Researcher: The target is a hydrophobin from an unclassified Pseudogymnoascus, with this sequence: MRTSIILAAVALLTPSLAAYTCPSSLGPLNTPKCCVGYSEIDCTDPSEAPKNFSDFLRLCGEANGKDPNCCLVLPGTNSVADCRPAPVTLD

The starting nanobody, numbered sequentially along the chain, is: EVQLVESGGGLVQAGGSLRLSCAASGSTSSYYSSRWYRQAPGKQRELVASINIGGSTYYVDSVKGRFTISRDNAENTLYLQMNSLKPEDTAVYYCWDFFVDGGGRAYWGQGTQVTVSS

Predicted starting complex, target first:
């Protein structure tokens, strides 16, 4: 578990840094992605872990003008099955 | 339902400027992001510029420094200021607005012609 956390956090080497999380109301749609609108076909990972919603907007906007989404990623894969636009939050 | 109407196209000489507008009307709630696309004859429609609710912008390399996207969110009007126009900018320009009301919806304008003569 600790080794996986370290490997998964190679981009997240600051253990005390808060990160954006998709709202629990979206249930399994819990993975931040940058998509064209809400298209599941053109979704990419943000270039780094977003810090908050405003940062999520910036990261996706810089990635060819994409929009922040919360997506279901199929277990054990990088395949995106469903997405919803990340709800706007004040931060 | 949202309707998008582009305006401001026309004929201009190379080196000139145009300002495109895209007015959104109807049930305009939960604005999220906007884009300008263009399509030249015989080519695929291509992204030109984007802006989102956070104010982050993106431009395709061929227009950086010459085009500026902006939005008046109170008036739901998207703009594209086009300076130093070149003949290769000749195309039909389309606006695209994305609104989040439930699952999200994107809307397209009907397009406005921009013609840049040498």
């Amino acid at each position: 578990m600790r080794t996986s956390i370290i490997l998964a956090a190679v981009a997240l080497l600051t253990p005390s840094l808060a990160a954006y999380t998709c709202p629990s109301s979206l249930g399994p749609l819990n993975t931040p992605k940058c998509c064209v609108g809400y298209s599941e076909i053109d979704c990419t990972d943000p270039s780094e872990a977003p810090k908050n919603f405003s940062d999520f907007l910036r990261l996706c906007g810089e990635a060819n003008g994409k929009d922040p989404n919360c997506c279901l990623v199929l277990p054990g894969t990088n395949s995106v099955a469903d997405c919803r636009p990340a709800p706007v939050t004040l931060d | 339902e949202v309707q998008l109407v582009e305006s401001g196209g026309g004929l201009v000489q190379a080196g000139g400027s145009l300002r495109l507008s895209c007015a959104a009307s109807g049930s305009t709630s939960s604005y999220y992001s906007s884009r300008w696309y263009r399509q030249a004859p015989g080519k695929q429609r291509e992204l030109v510029a984007s802006i989102n609710i956070g104010g982050s912008t993106y431009y395709v390399d061929s227009v950086k420094g010459r085009f500026t996207i902006s939005r008046d969110n109170a008036e739901n009007t998207l703009y594209l200021q086009m300076n130093s126009l070149k003949p290769e900018d000749t195309a039909v320009y389309y606006c695209w607005d994305f609104f989040v009301d439930g699952g999200g919806r994107a809307y397209w304008g009907q397009g406005t012609q921009v013609t840049v003569s040498s």

Modeller: All structures and effects on binding here come from computed models of the complex, not from measurements.

Researcher: The first round changes G to S at position 103, in the binder's CDR3. The glycine only grazes target Y38 and P85. What happens?

Modeller: The calculation favors it, and the variant becomes the parent, the best design so far and the base for further substitutions. S103 has no consistent target contact, but binder W96 now rests against target G37. Serine may act indirectly, by restricting the shapes the loop can take.

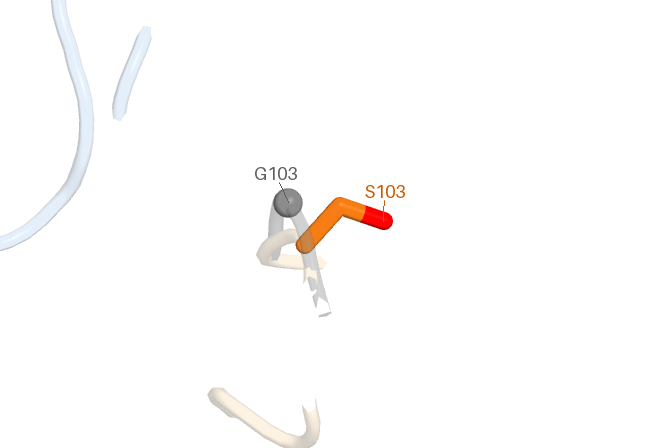
G to S at position 103, with old side chains gray, new ones orange and target residues blue, though none is near enough to appear here. Dashes in these pictures mark polar contacts in a single prediction; the text follows the consensus of the predictions, so the two can differ.

Researcher: What about S to N at position 50 with W to K at position 96? S50, in CDR2, brushes target G61 and G65, and W96, in CDR3, has that contact with target G37.

Modeller: The pair is expected to reduce affinity sharply, so the parent stays. No reliable binding arrangement emerges, which leaves no new contacts to read. Lysine may be a poor replacement for a flat ring lying against glycine, but the asparagine could also be responsible.

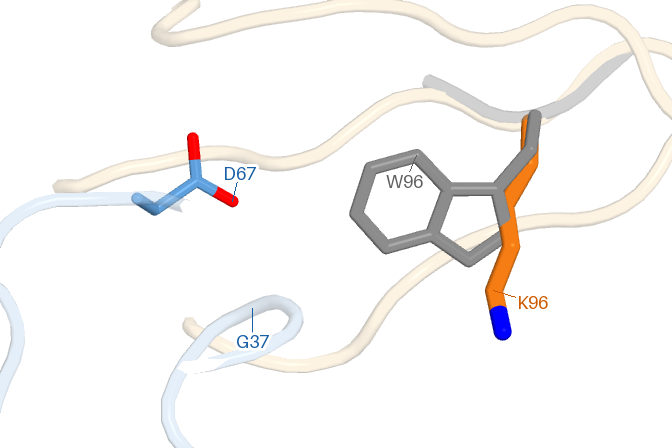
W to K at position 96, overlaid on the parent's pose beside target G37 and D67.

Researcher: Binder N52, in CDR2, lies against target L57 and hydrogen-bonds to its backbone. How does N to H at position 52 fare?

Modeller: It is strongly disfavored by the calculation and is dropped. The nanobody's placement becomes uncertain. Histidine can form hydrogen bonds too, but its larger, rigid ring probably cannot meet the backbone at the distance and angle that the amide does.

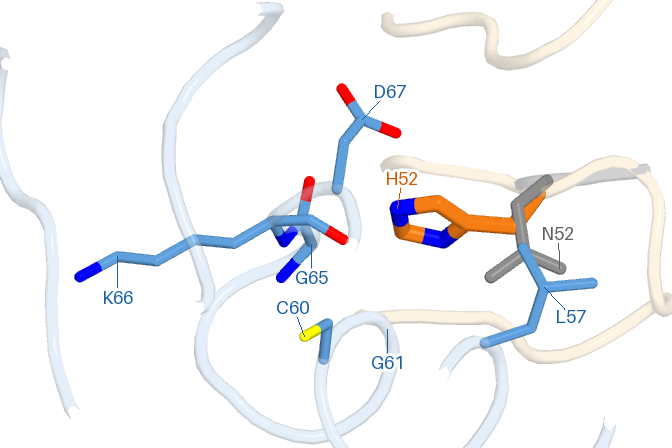
N to H at position 52, overlaid on the parent's pose near target L57, G61 and D67.

Researcher: And F to L at position 98? This CDR3 ring sits against target G37, Y38, D67 and P85.

Modeller: Leucine is expected to reduce affinity greatly, so F98 remains. There is no dependable model of the complex. Leucine keeps the hydrophobic character, which suggests that this patch also needs the breadth and flatness of a ring.

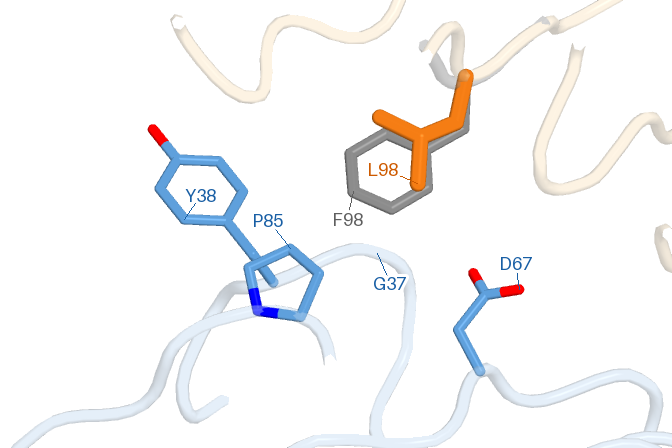
F to L at position 98, overlaid on the parent's pose among target G37, Y38, D67 and P85.

Researcher: Binder S56, in CDR2, lightly touches target L57, R58 and G61. What does S to E at position 56 do?

Modeller: The calculation heavily disfavors it, and the parent is kept. The variant finds no convincing position on the target. Target R58 might look like a salt-bridge partner, but target E62 is also close, so repulsion or the cost of partly burying a charge may dominate.

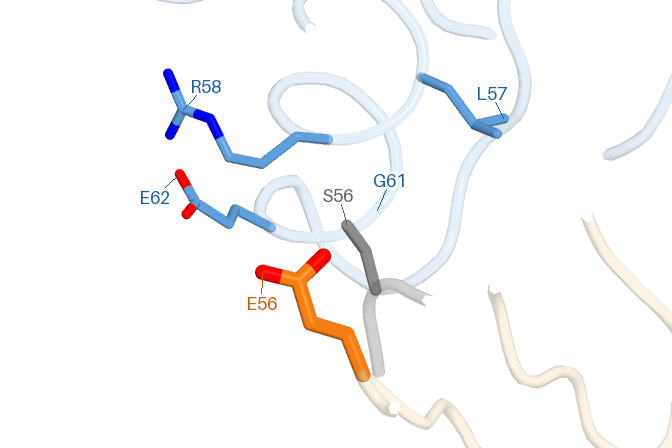
S to E at position 56, with target L57, R58, G61 and E62.

Researcher: This round combines S to N at position 33 with T to S at position 57. S33, in CDR1, hydrogen-bonds to target D67, while T57, in CDR2, skims target G61.

Modeller: Together they are strongly disfavored by the calculation, and neither is retained. The bound geometry is unresolved. I suspect the longer asparagine disrupts the bond to target D67, though the two effects cannot be separated.

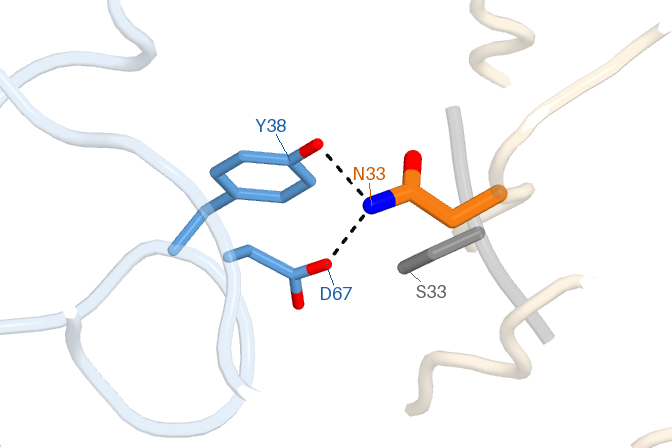
S to N at position 33, with target Y38 and D67.

Researcher: How about S to T at position 33 alone, replacing the same partner of target D67?

Modeller: A large reduction in affinity is expected, so serine stays. Threonine keeps the hydroxyl, yet the complex is no longer predicted reliably. Its extra methyl may crowd the site or turn the hydroxyl away from the carboxylate. A shortage of room would fit the asparagine result too.

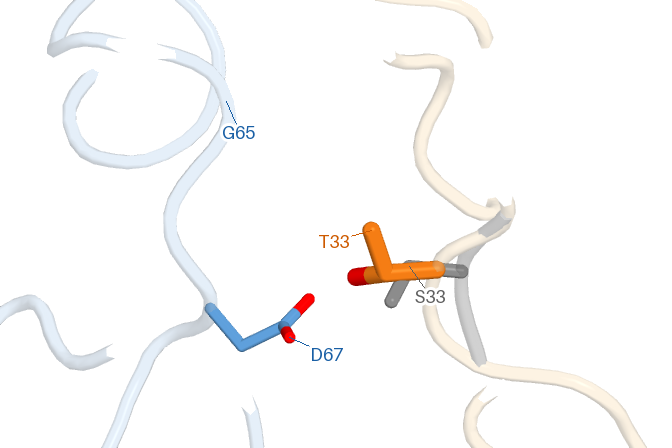
S to T at position 33, overlaid on the parent's pose near target G65 and D67.

Researcher: Next is R to Y at position 35, in CDR1. The arginine leans on target V36 and hydrogen-bonds to the backbone of target N64 and G65.

Modeller: The calculation disfavors this by a wide margin, and R35 is kept. Tyrosine's contacts cannot be assigned with confidence. Arginine offers several hydrogen-bond donors on a long, flexible arm, which a stiff ring with one hydroxyl probably cannot imitate.

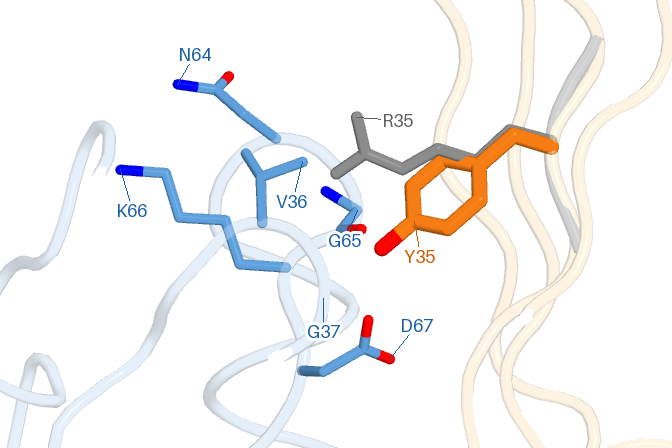
R to Y at position 35, overlaid on the parent's pose near target V36, N64 and G65.

Researcher: What of S to I at position 56 with Y to F at position 58, both in CDR2? S56 grazes target L57, R58 and G61. Binder Y58 lies against target N64 and G65 and hydrogen-bonds to that asparagine.

Modeller: These are expected to enhance affinity, and both join S103 in the new parent. I56 nestles against target R58 and G61, while F58 stays against target N64 without the hydrogen bond. Isoleucine may cover the hydrocarbon part of the arginine better than serine or glutamate can. The tyrosine hydroxyl seems dispensable in this combination, but neither substitution can be credited alone.

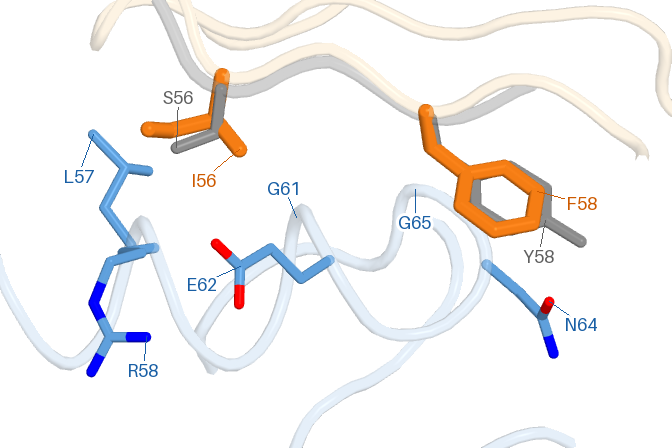
S to I at position 56 and Y to F at position 58, with target R58, G61, N64 and G65.

Researcher: Binder G104, in CDR3, has only a faint contact with target Y38. What follows from G to Y at position 104?

Modeller: It is strongly disfavored by the calculation and is not carried forward. No trustworthy complex results. The faint contact hardly explains this, but the loop may need glycine's backbone freedom or lack room for a ring.

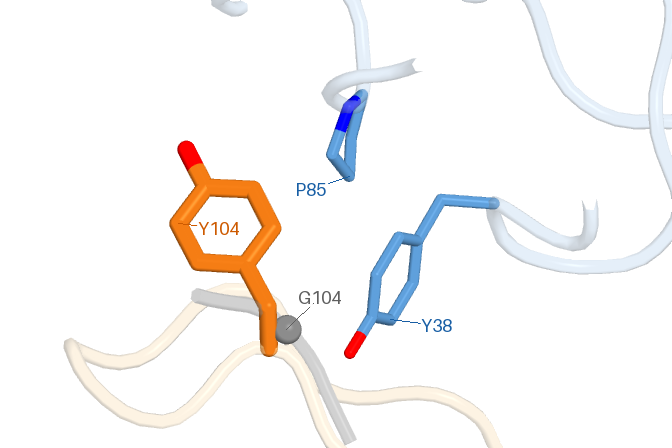
G to Y at position 104, overlaid on the parent's pose beside target Y38 and P85.

Researcher: And A to E at position 106? That CDR3 alanine has no persistent contact with the target.

Modeller: Glutamate is favored by the calculation, so the parent now carries E106 as well. It just reaches target V36, G37 and Y38. Such light contacts do not account well for the gain, though a charge at the rim can probably stay hydrated and so cost little.

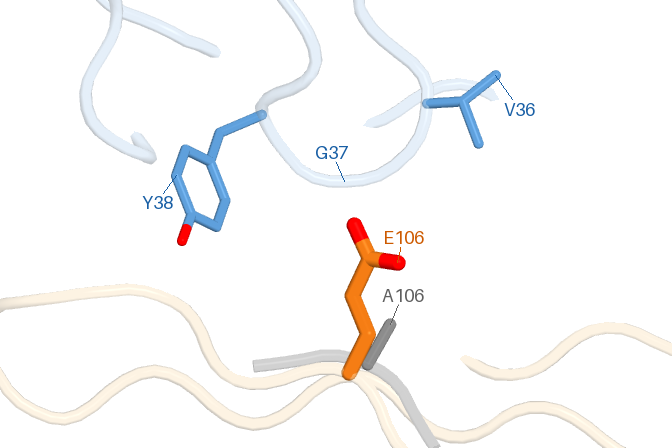
A to E at position 106, with target V36, G37 and Y38.

Researcher: Now take Y to T at position 32 with F to G at position 58. Y32, in CDR1, presses against target D67, P68 and V88 and hydrogen-bonds to the backbone of target P68 and A86. In this parent, F58 covers target N64 and G65.

Modeller: Expected affinity is much reduced, and both rings stay. The model cannot settle on a binding mode. Threonine is probably too short to reach tyrosine's partners, and glycine removes a side chain entirely, so either loss could matter.

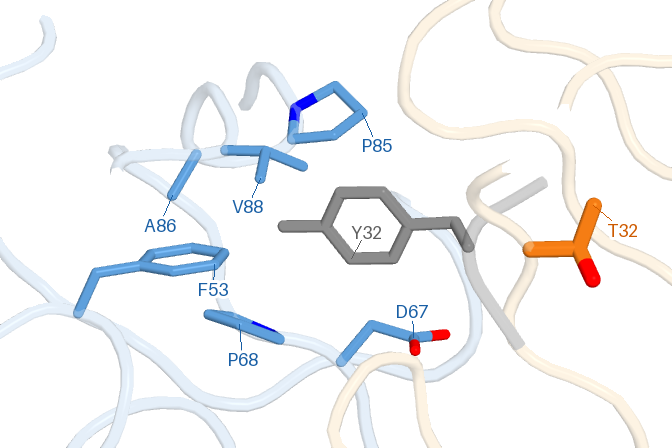
Y to T at position 32, overlaid on the parent's pose among target D67, P68, A86 and V88.

Researcher: What about N to H at position 52 with G to P at position 104? N52 bonds to the backbone of target L57, and G104 now brushes target Y38 and P85.

Modeller: The calculation strongly disfavors the pair, leaving the parent unchanged. How the variant would sit is unclear. Histidine already fares badly alone in an earlier parent, so proline's share is unknown, although it would restrict the loop's backbone.

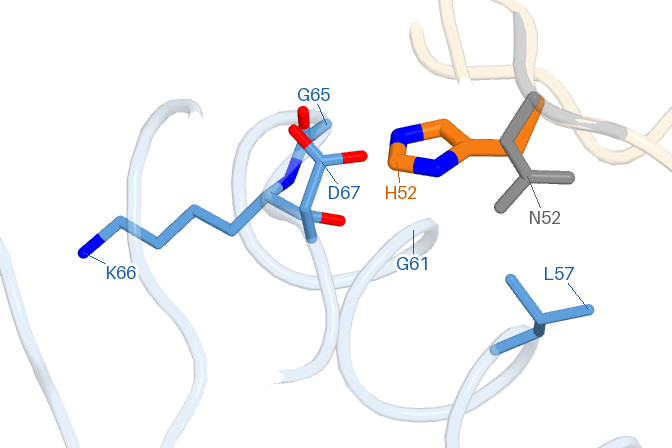
N to H at position 52, overlaid on the parent's pose beside target L57, G61 and G65.

Researcher: And N to H at position 52 by itself in the current parent, where the asparagine has that same bond to target L57?

Modeller: Again it is expected to reduce affinity greatly, and N52 stays. No credible arrangement appears even without the proline. The substitutions gained since its first appearance apparently do not make up for disturbing this site.

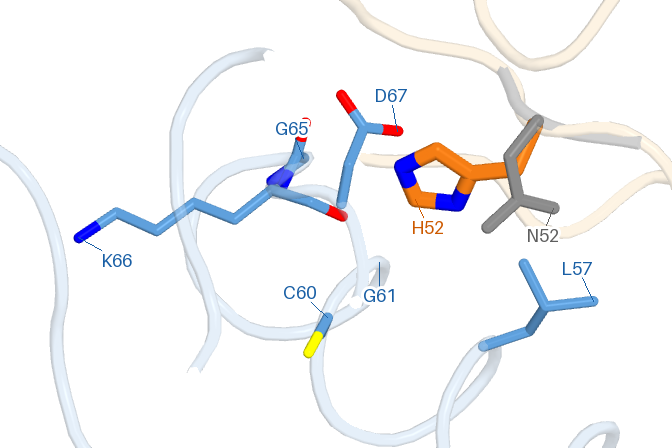
N to H at position 52, overlaid on the parent's pose near target L57, C60 and G61.

Researcher: Another round pairs S to H at position 33 with G to P at position 104. The serine bonds to target D67, and the glycine skims target Y38 and P85.

Modeller: This is heavily disfavored by the calculation and is set aside. The new contacts are too uncertain to describe. Histidine fits the idea that position 33 has little room beyond serine, but proline may contribute too.

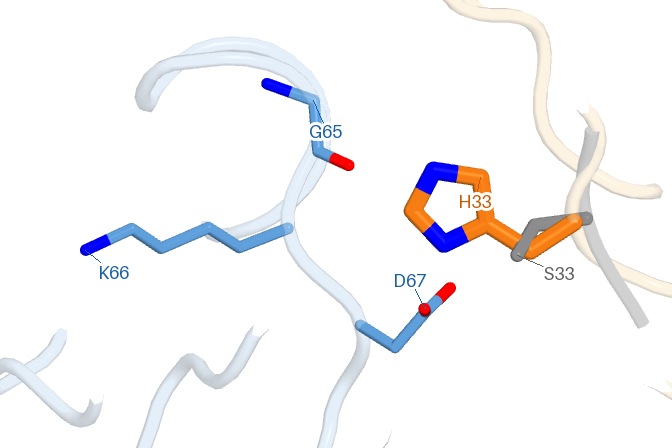
S to H at position 33, overlaid on the parent's pose near target G65, K66 and D67.

Researcher: How does N to H at position 52 do alongside G to L at position 54? Both CDR2 residues meet target L57, the asparagine by a hydrogen bond to its backbone and the glycine only marginally.

Modeller: A steep reduction in affinity is expected, so neither is adopted. The complex is again poorly defined. Histidine could explain that alone. Leucine does not rescue it, and its own effect is unknown.

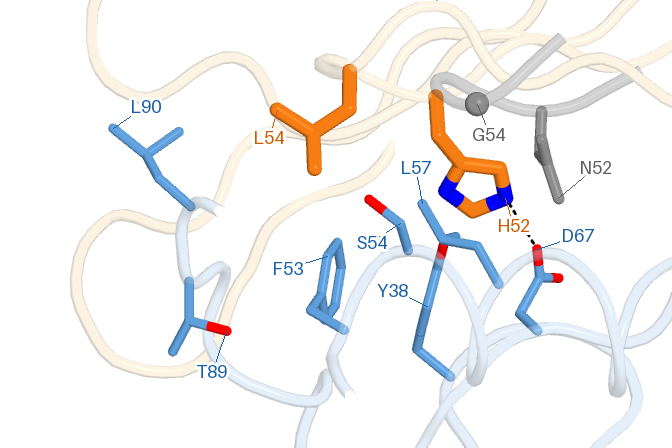
N to H at position 52 and G to L at position 54, with target F53, S54, L57 and D67.

Researcher: And S to R at position 50 with G to R at position 104? S50 lightly touches target G65, as G104 does target Y38 and P85.

Modeller: The calculation strongly disfavors them, and the parent stands. It offers no reliable placement for this variant. Long, charged side chains may not fit where such small residues approach the target, though the penalty cannot be assigned to either one.

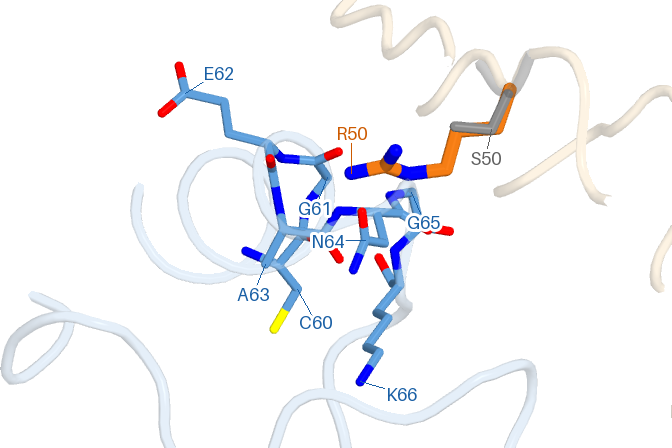
S to R at position 50, overlaid on the parent's pose near target G61, N64 and G65.

Researcher: Which design comes out best overall?

Modeller: The one carrying S to I at position 56, Y to F at position 58, G to S at position 103 and A to E at position 106. It is strongly favored by the calculation over the start, and its interface is predicted with confidence.

Its sequence is: EVQLVESGGGLVQAGGSLRLSCAASGSTSSYYSSRWYRQAPGKQRELVASINIGGITFYVDSVKGRFTISRDNAENTLYLQMNSLKPEDTAVYYCWDFFVDGSGREYWGQGTQVTVSS

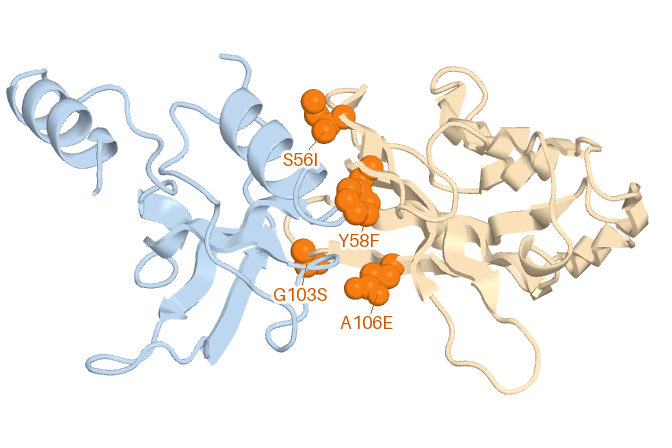
The whole final complex, with the target pale blue, the binder pale orange and side chains that differ from the start as orange spheres.

Researcher: So what does this target want from a binder?

Modeller: The predictions favor closely fitted polar contacts: a small serine at binder position 33 for target D67, arginine at 35 for the backbone of target N64 and G65, and asparagine at 52 for the backbone of target L57.

Around these they favor aromatic and nonpolar side chains. Binder F98 spans target G37, Y38, D67 and P85. Binder Y32 meets the patch around target P68, W96 covers target G37, I56 lies on target R58 and G61, and F58 on target N64 and G65, though the evidence for those four comes from paired substitutions. Binder I53 and V100 add hydrophobic contacts but are never varied.

The predictions argue against replacing the polar anchors, even with something as similar as threonine for serine, and against leucine at 98, glutamate at 56 or bulk at 104. Larger residues at 50 are also suspect. The gains they favor come from keeping the anchors and adjusting their surroundings, with nonpolar residues at 56 and 58, serine at 103 and glutamate at 106.